Client: Which surface of the target, a cupin type-2 domain-containing protein from Anaerolineae, does this 94-residue minibinder cover?

Target: MLLIDHASQAVDWRGRDKNVAQRTLVSAQTGATNLTIWELHSPVDTGAPMHVHPHEETITVLQGHIVARIGEERVEAHTGQTIYMPVDVPHGFRVVGDAPAHLLVVFPVGDVTYEYMRSRYNPADVNERLA

Starting binder: MWKEITLEEFKEKMKEISKERGYPDNLFDLMMSDIKSFYGKIEEATAYYNEETDDIILLLRVKSDDEFIDDLLVKNEEGDWVVEMYDEESIKNQ

The predicted pose of the binder on its target:
């Protein structure tokens, strides 16, 4: 498919309250090898928790206001701005202000994977830690 | 099927599962302390129990000093406890 109509893409409702509308515009599912593009309509106080993945990411603010943490830096972005997130740098963002954000998210891979921000607890390590 | 349970019910079940594996009684407090140190203040906590699998999970919303919101999942993986980024599909696909 060479032309993607955003309105034709299925909405995948995301977030804890299932109130973030995500459309996959481009991905391996649509035949791309090296690209994923998501369109998001995200209410205030929604976003992505701190995470890391082995892919670059950009978030373009088509409308609205977000705050991001990228490593130790805090970055604000408004309509017409793009945030760049380097490979393997922990990052997260949140929609702020008084209106939902309209975002485009791009990854340079067709099938997005990311490493969970994970802490693992096992009996031996925990008991040693508390000893 | 996941059913909402109280935080106290989660803690009791977690203690039962964890005692079998040799964890200390204060594992929950240790994990919450670590989450607070790394992510921030716990703003919301909602627990679920799956009667079919006997699994429990805890969903947390935490807010950092910089006002970032993180949604976290606490679950048991083969006897280990894991704190990771929230994954709605894991809950839905039960």
């Amino acid at each position: 498919m060479l032309l993607i109509d955003h309105a034709s893409q299925a909405v995948d409702w995301r977030g804890r309250d299932k109130n973030v509308a995500q459309r996959t515009l481009v991905s391996a599912q649509t035949g791309a090898t090296n690209l994923t593009i998501w369109e998001l309509h995200s209410p205030v106080d929604t976003g992505a928790p701190m995470h890391v993945h082995p892919h670059e990411e950009t978030i373009t603010v088509l409308q609205g206001h977000i705050v991001a943490r990228i490593g130790e830096e805090r970055v604000e972005a408004h309509t017409g701005q793009t945030i760049y997130m380097p490979v393997d740098v922990p990052h997260g963002f949140r929609v702020v202000g008084d209106a939902p954000a309209h975002l485009l998210v791009v990854f340079p891979v067709g099938d997005v994977t990311y490493e969970y921000m994970r802490s693992r607890y096992n009996p031996a390590d925990v008991n040693e830690r508390l000893a | 099927m996941w059913k909402e349970i109280t935080l106290e019910e989660f803690k009791e079940k977690m203690k039962e599962i964890s005692k079998e594996r040799g964890y200390p009684d204060n594992l929950f407090d240790l994990m919450m302390s670590d989450i607070k140190s790394f992510y921030g203040k716990i703003e919301e906590a909602t627990a679920y129990y799956n009667e079919e699998t006997d699994d429990i999970i805890l969903l947390l919303r935490v807010k950092s000093d910089d006002e970032f919101i993180d949604d976290l999942l606490v679950k048991n993986e083969e006897g280990d406890w894991v704190v990771e980024m929230y994954d709605e599909e894991s809950i839905k696909n039960q």

Consultant: Mainly an arginine-rich strand, target R118 to Y121, and the following helix, P123 to L130, with further contacts around P49 and R94. Every structure and binding effect here is computed, and none is measured.

Client: Each step swaps binder residues in the current lead, initially the starting design. Is the effect of Y23A+L30V+L59M+F68M on affinity positive, negative, or null?

Consultant: Negative, by prediction, with no reliable placement of the variant. Alanine removes the loop tyrosine's ring, which rests against target Y121, N122, P123 and V126, and valine shortens a helix contact with target R129 and L130. Both plausibly cost buried surface. F68 meets target V67 and A68, while L59 has no steady partner.

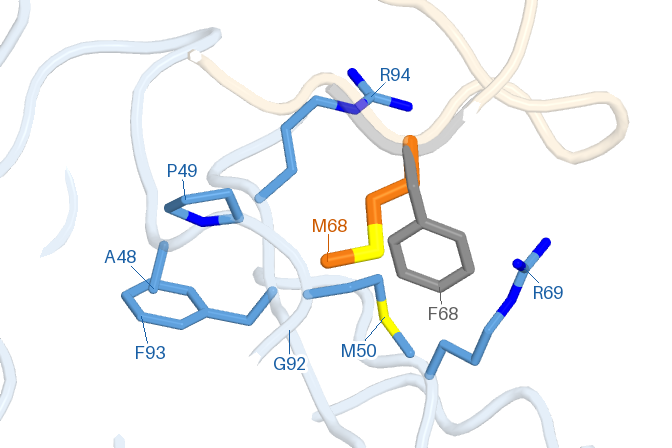
F68M, overlaid on the earlier pose near target R69, F93 and R94, with the old side chain gray, the new orange and target residues blue. Throughout, dashed lines are the polar contacts of just the one model drawn; only those that persist from model to model count as bonds in the text.

Client: Is binding gained or reduced with D34W+L59E?

Consultant: Reduced, in the model, and the pose is uncertain. Binder D34, on the second helix, hydrogen-bonds to target Y121 and forms a salt bridge with R129. Tryptophan cannot pair with that charge, though L59E may also disturb the binder's own fold.

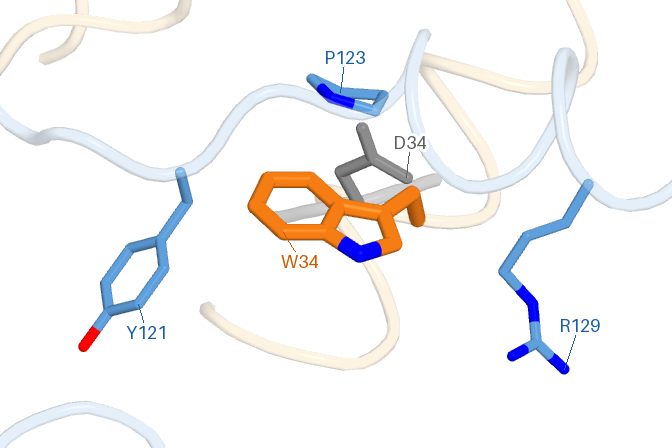
D34W beside target Y121, P123 and R129.

Client: Does E77A+E84P weaken the interaction?

Consultant: Yes, it is predicted to, leaving no dependable pose. Both strand glutamates pair with target R118, and E77 also with R120. Those charges disappear, and proline suits a strand poorly.

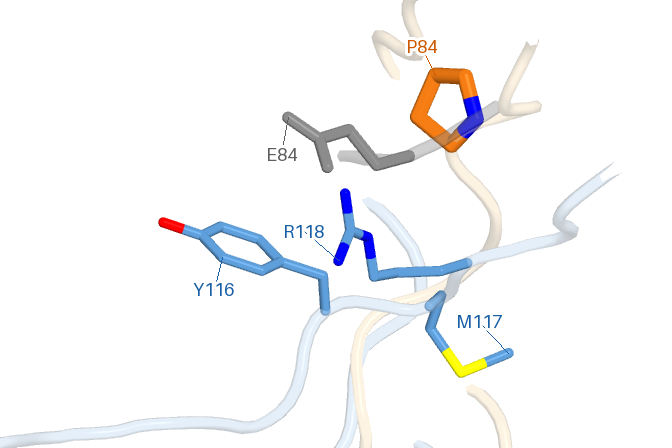
E84P, overlaid on the earlier pose near target Y116, M117 and R118.

Client: True or false: M31Y+D66L+V83F+K92E strengthens binding.

Consultant: False; predicted binding is weaker and the placement unclear. Binder M31 lies against target Y121, and V83 bonds to target S119 through its backbone. Rings might crowd this area, but the contacts don't identify a cause. The loop residues D66 and K92 have little or no contact to lose.

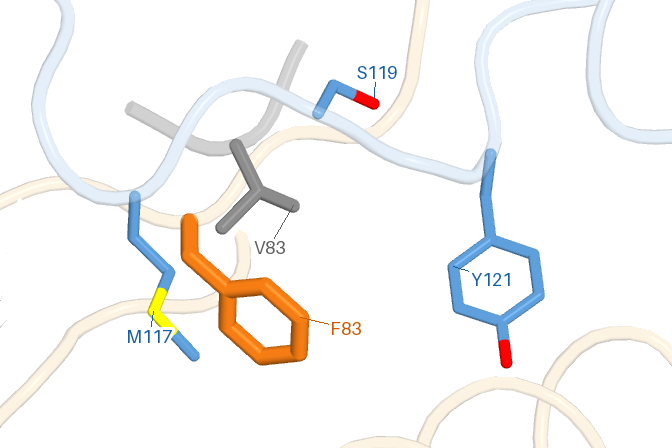
V83F near target M117, S119 and Y121.

Client: Does V83F+M85F leave binding better or worse than the current lead?

Consultant: Neither; it is modelled as about equal, although without a trustworthy pose. Both sit on the binder strand that pairs with the target, where M85 touches target P49. V83F is evidently tolerable in this company, but the starting design stays.

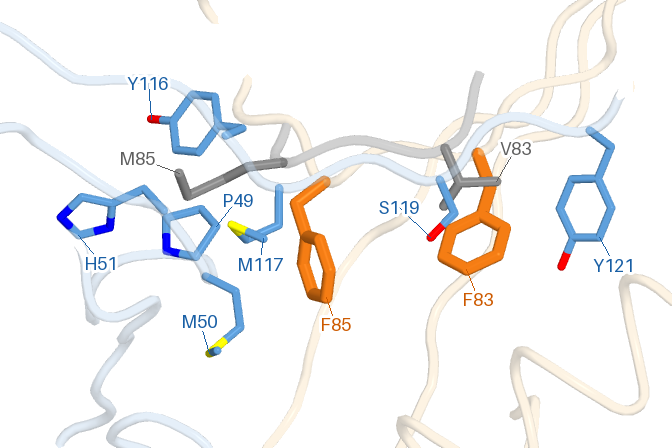
M85F and V83F near target P49, M50, M117 and Y121.

Client: Does L27H+K75E+V82A+E84D weaken binding?

Consultant: Yes, by prediction, with the pose unresolved. K75E removes a positive charge near target R118, which sounds helpful. However, binder L27 gives up a greasy side chain against target V126, and V82A and E84D shorten side chains that reach target R118, perhaps outweighing any benefit.

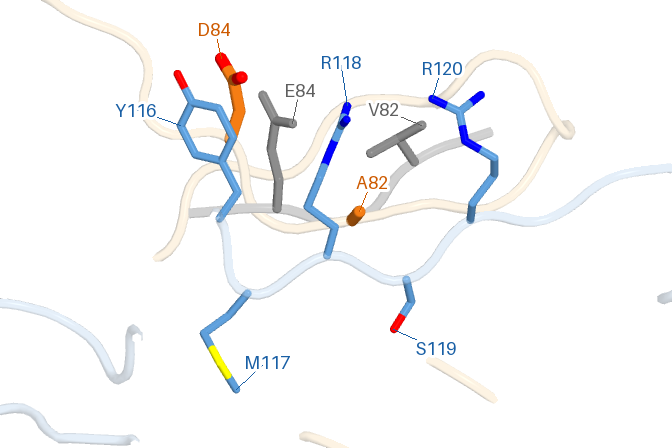
E84D and V82A, overlaid on the earlier pose near target R118 and R120.

Client: What is the effect of V82I+M85F on affinity?

Consultant: Positive, as computed, and this becomes the current lead. Binder I82 keeps valine's contacts with target R118 and R120. F85 trades target P49 for M50 and M117 and adds a backbone hydrogen bond to M117, apparently extending the strand pairing. Binder D66, D87 and E88 also gain contacts with target R74, Y116 and R16, respectively. A ring suits flexible methionines, but M85F brings no gain alongside V83F, so its partner swap seems to matter.

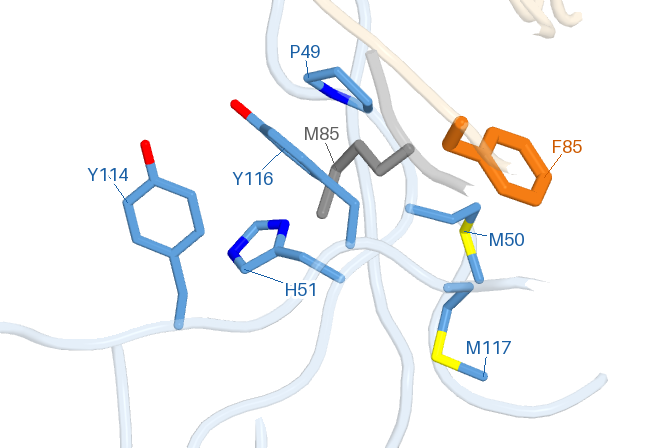
M85F near target P49, M50, Y116 and M117.

Client: Is binding gained or reduced with F68I+E88F?

Consultant: Reduced, the prediction says, and no pose is convincing. Binder F68, on a strand, contacts target V67, A68, R69 and F93, while the loop residue E88 meets target R16. Losing an acid beside that arginine could hurt, as could losing the ring at 68.

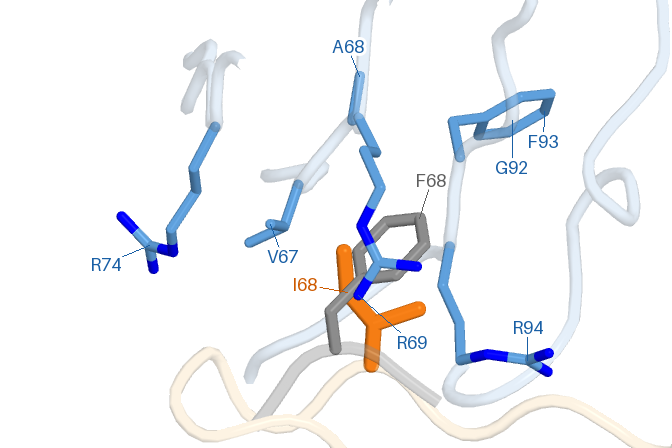
F68I near target V67, A68, R69 and F93.

Client: Does E84K+E88I weaken the interaction?

Consultant: Yes, weaker binding is expected, with the placement in doubt. Lysine puts a positive charge where binder E84 pairs with target R118, and isoleucine removes the acid near target R16. Both seem poorly matched to arginines.

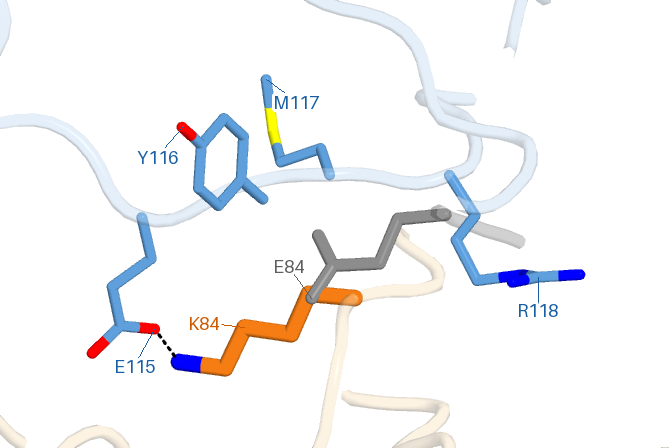
E84K near target Y116, M117 and R118.

Client: True or false: F68I+D70S strengthens binding.

Consultant: True, predicted binding improves greatly, and both swaps carry forward. Binder I68 keeps target A68 and F93 and exchanges V67 and R69 for M50 and G92. S70 gives up a salt bridge with target R69, instead touching P49 and hydrogen-bonding to the M50 backbone. Binder F38 and Y39 also reach target M50, and binder E44 pairs with target R16, although several recent contacts vanish. Smaller side chains may let this edge settle differently. F68I fares worse with E88F, so it is no gain in every setting.

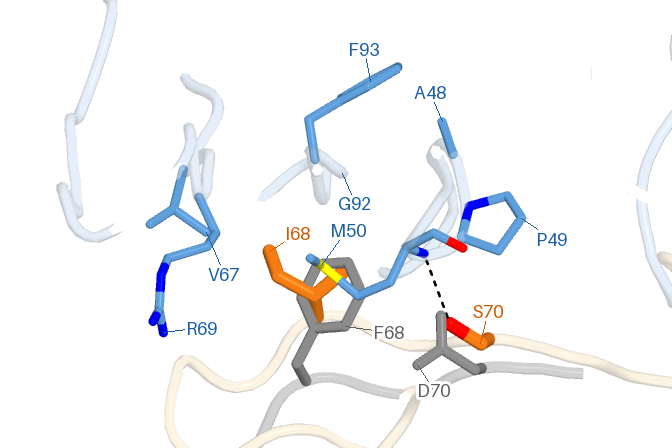
F68I and D70S near target P49, M50, R69 and F93.

Client: Does L30Y+D80S leave binding better or worse than the current lead?

Consultant: Far worse, in the model. Binder Y30 touches more than leucine does, adding target Y121, V126 and L130 to R129, but the salt bridge from binder D34 to target R129 disappears. S80 loses the aspartate's salt bridge with target R120 and its contact with N122. The extra packing seemingly cannot repay those charge pairs.

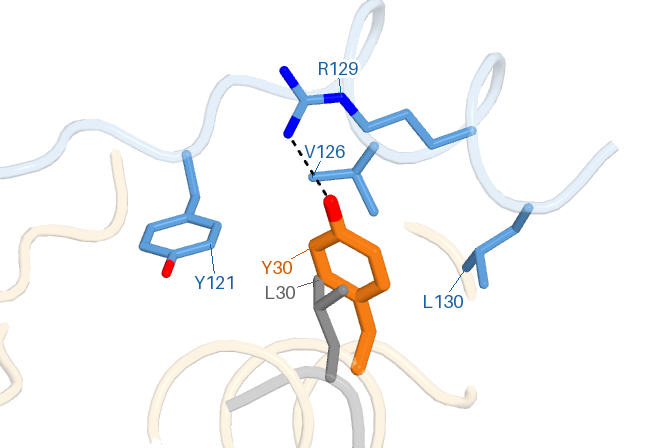
L30Y beside target Y121, V126, R129 and L130.

Client: Does Y23F+S70D+Y86T+E89Q weaken binding?

Consultant: No, it is predicted to strengthen it, giving a new lead. Binder F23 loses the hydrogen bond to target Y121's backbone but keeps all the ring's neighbours, so the hydroxyl looks dispensable. Q89 meets target R16 as T86 leaves it, and the restored D70 only grazes target M50 and R94. Binder R61 gains a salt bridge with target D45, while the new F38, Y39 and E44 contacts go. No swap can take sole credit.

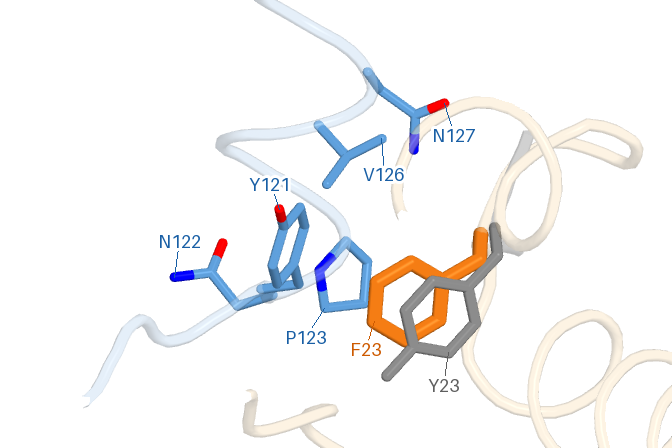
Y23F against target Y121, N122, P123 and V126.

Client: Is the effect of R21G+P24D+D34N+E84R positive, negative, or null?

Consultant: Strongly negative for predicted affinity, with no settled pose. Binder R21 and P24 cover the target helix at P123, V126 and L130, which suits glycine and aspartate poorly. D34N neutralizes the partner of target R129, and E84R sets an arginine against target R118. Any of these could contribute.

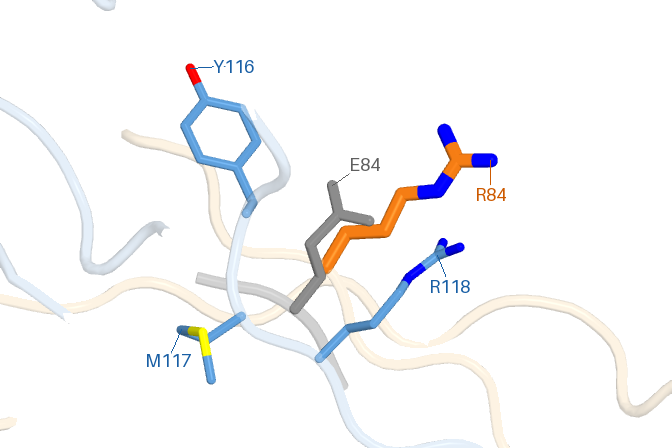
E84R, overlaid on the earlier pose near target Y116, M117 and R118.

Client: Is binding gained or reduced with L27N+R61L?

Consultant: Sharply reduced, as modelled, and the placement is unreliable. Asparagine makes the binder's contact with target V126 polar. Leucine relieves binder R61's like-charge proximity to target R16 and R94 but forfeits its salt bridge with D45, so the relief may not cover the losses.

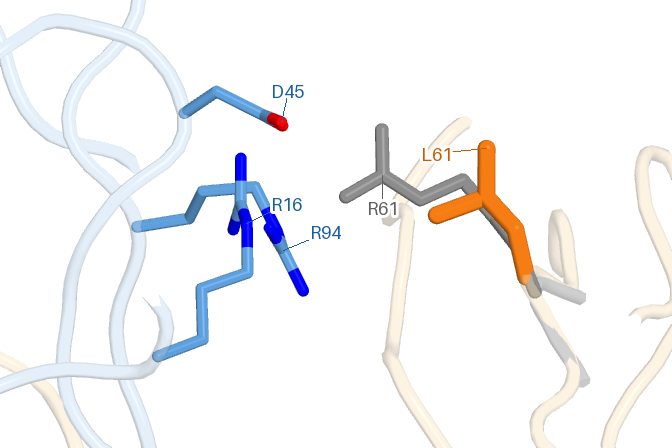
R61L, overlaid on the earlier pose near target R16, D45 and R94.

Client: Does L30E+D80E weaken the interaction?

Consultant: No, the predicted interaction is essentially unaffected, and the current lead stays. Binder E30 turns a packing contact with target R129 into a salt bridge and touches L130. E80 keeps the pairing with target R120, but binder E77 loses its own, so the changes may cancel.

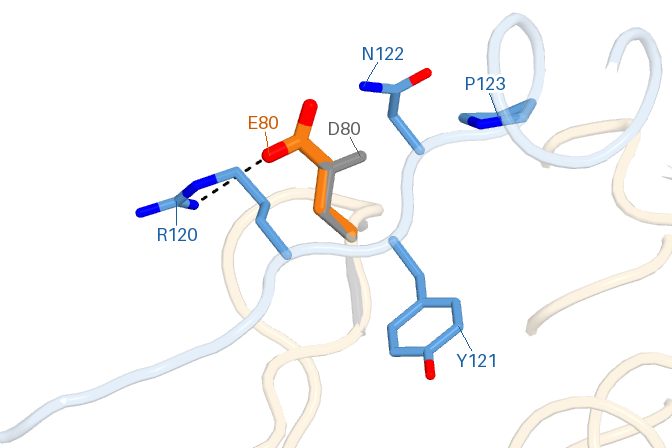
D80E near target R120, Y121 and N122.

Client: True or false: G22F+F23L+L30Y+I82Q strengthens binding.

Consultant: False; predicted binding is far weaker, and the pose is unclear. Binder G22 bonds to target N127 through its backbone, and a bulky replacement may distort that loop. F23L removes the ring by target P123, Y30 again brings bulk to target R129, and Q82 replaces a nonpolar contact with target R118 and R120.

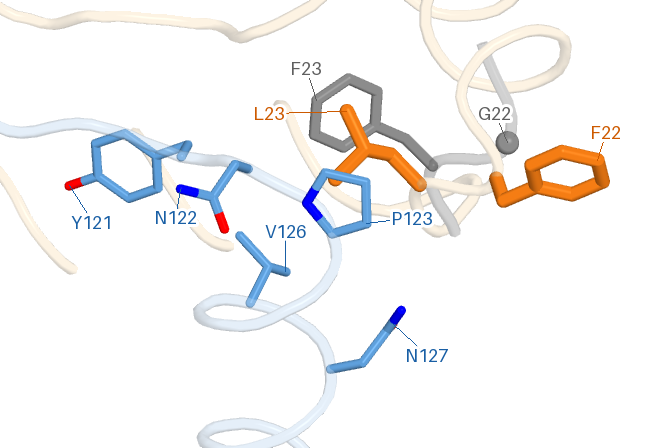
F23L and G22F near target Y121, P123, V126 and N127.

Client: Which design comes out best overall?

Consultant: The one carrying Y23F+F68I+V82I+M85F+Y86T+E89Q, with position 70 back to aspartate. Its predicted binding is far better than the start's, and its modelled interface is confident.

Final binder: MWKEITLEEFKEKMKEISKERGFPDNLFDLMMSDIKSFYGKIEEATAYYNEETDDIILLLRVKSDDEIIDDLLVKNEEGDWIVEFTDEQSIKNQ

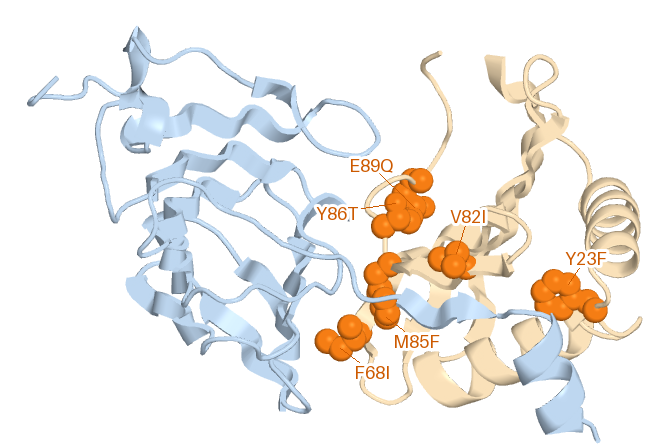
The final complex, with the target pale blue, the binder pale orange and side chains that differ from the start as orange spheres.

Client: What does this target want from a binder?

Consultant: The predictions favor a strand whose backbone pairs with target Y121, S119 and M117 through binder positions 81, 83 and 85. They favor isoleucine at 82 against the arginine side chains, phenylalanine at 85 by the methionines, and isoleucine at 68, which ends up against target R69 and R74. Acids belong at binder 77, 80 and 84, facing target R118 and R120, and at 34, facing R129. The target helix suits a ring at binder 23, with G22 and the nonpolar P24 and L27 nearby.

Because swaps always come in groups, these preferences are inferences. They argue against removing those acids, placing positive charge or proline at 84, making 27 polar, shrinking the ring at 23, or putting tyrosine at 30.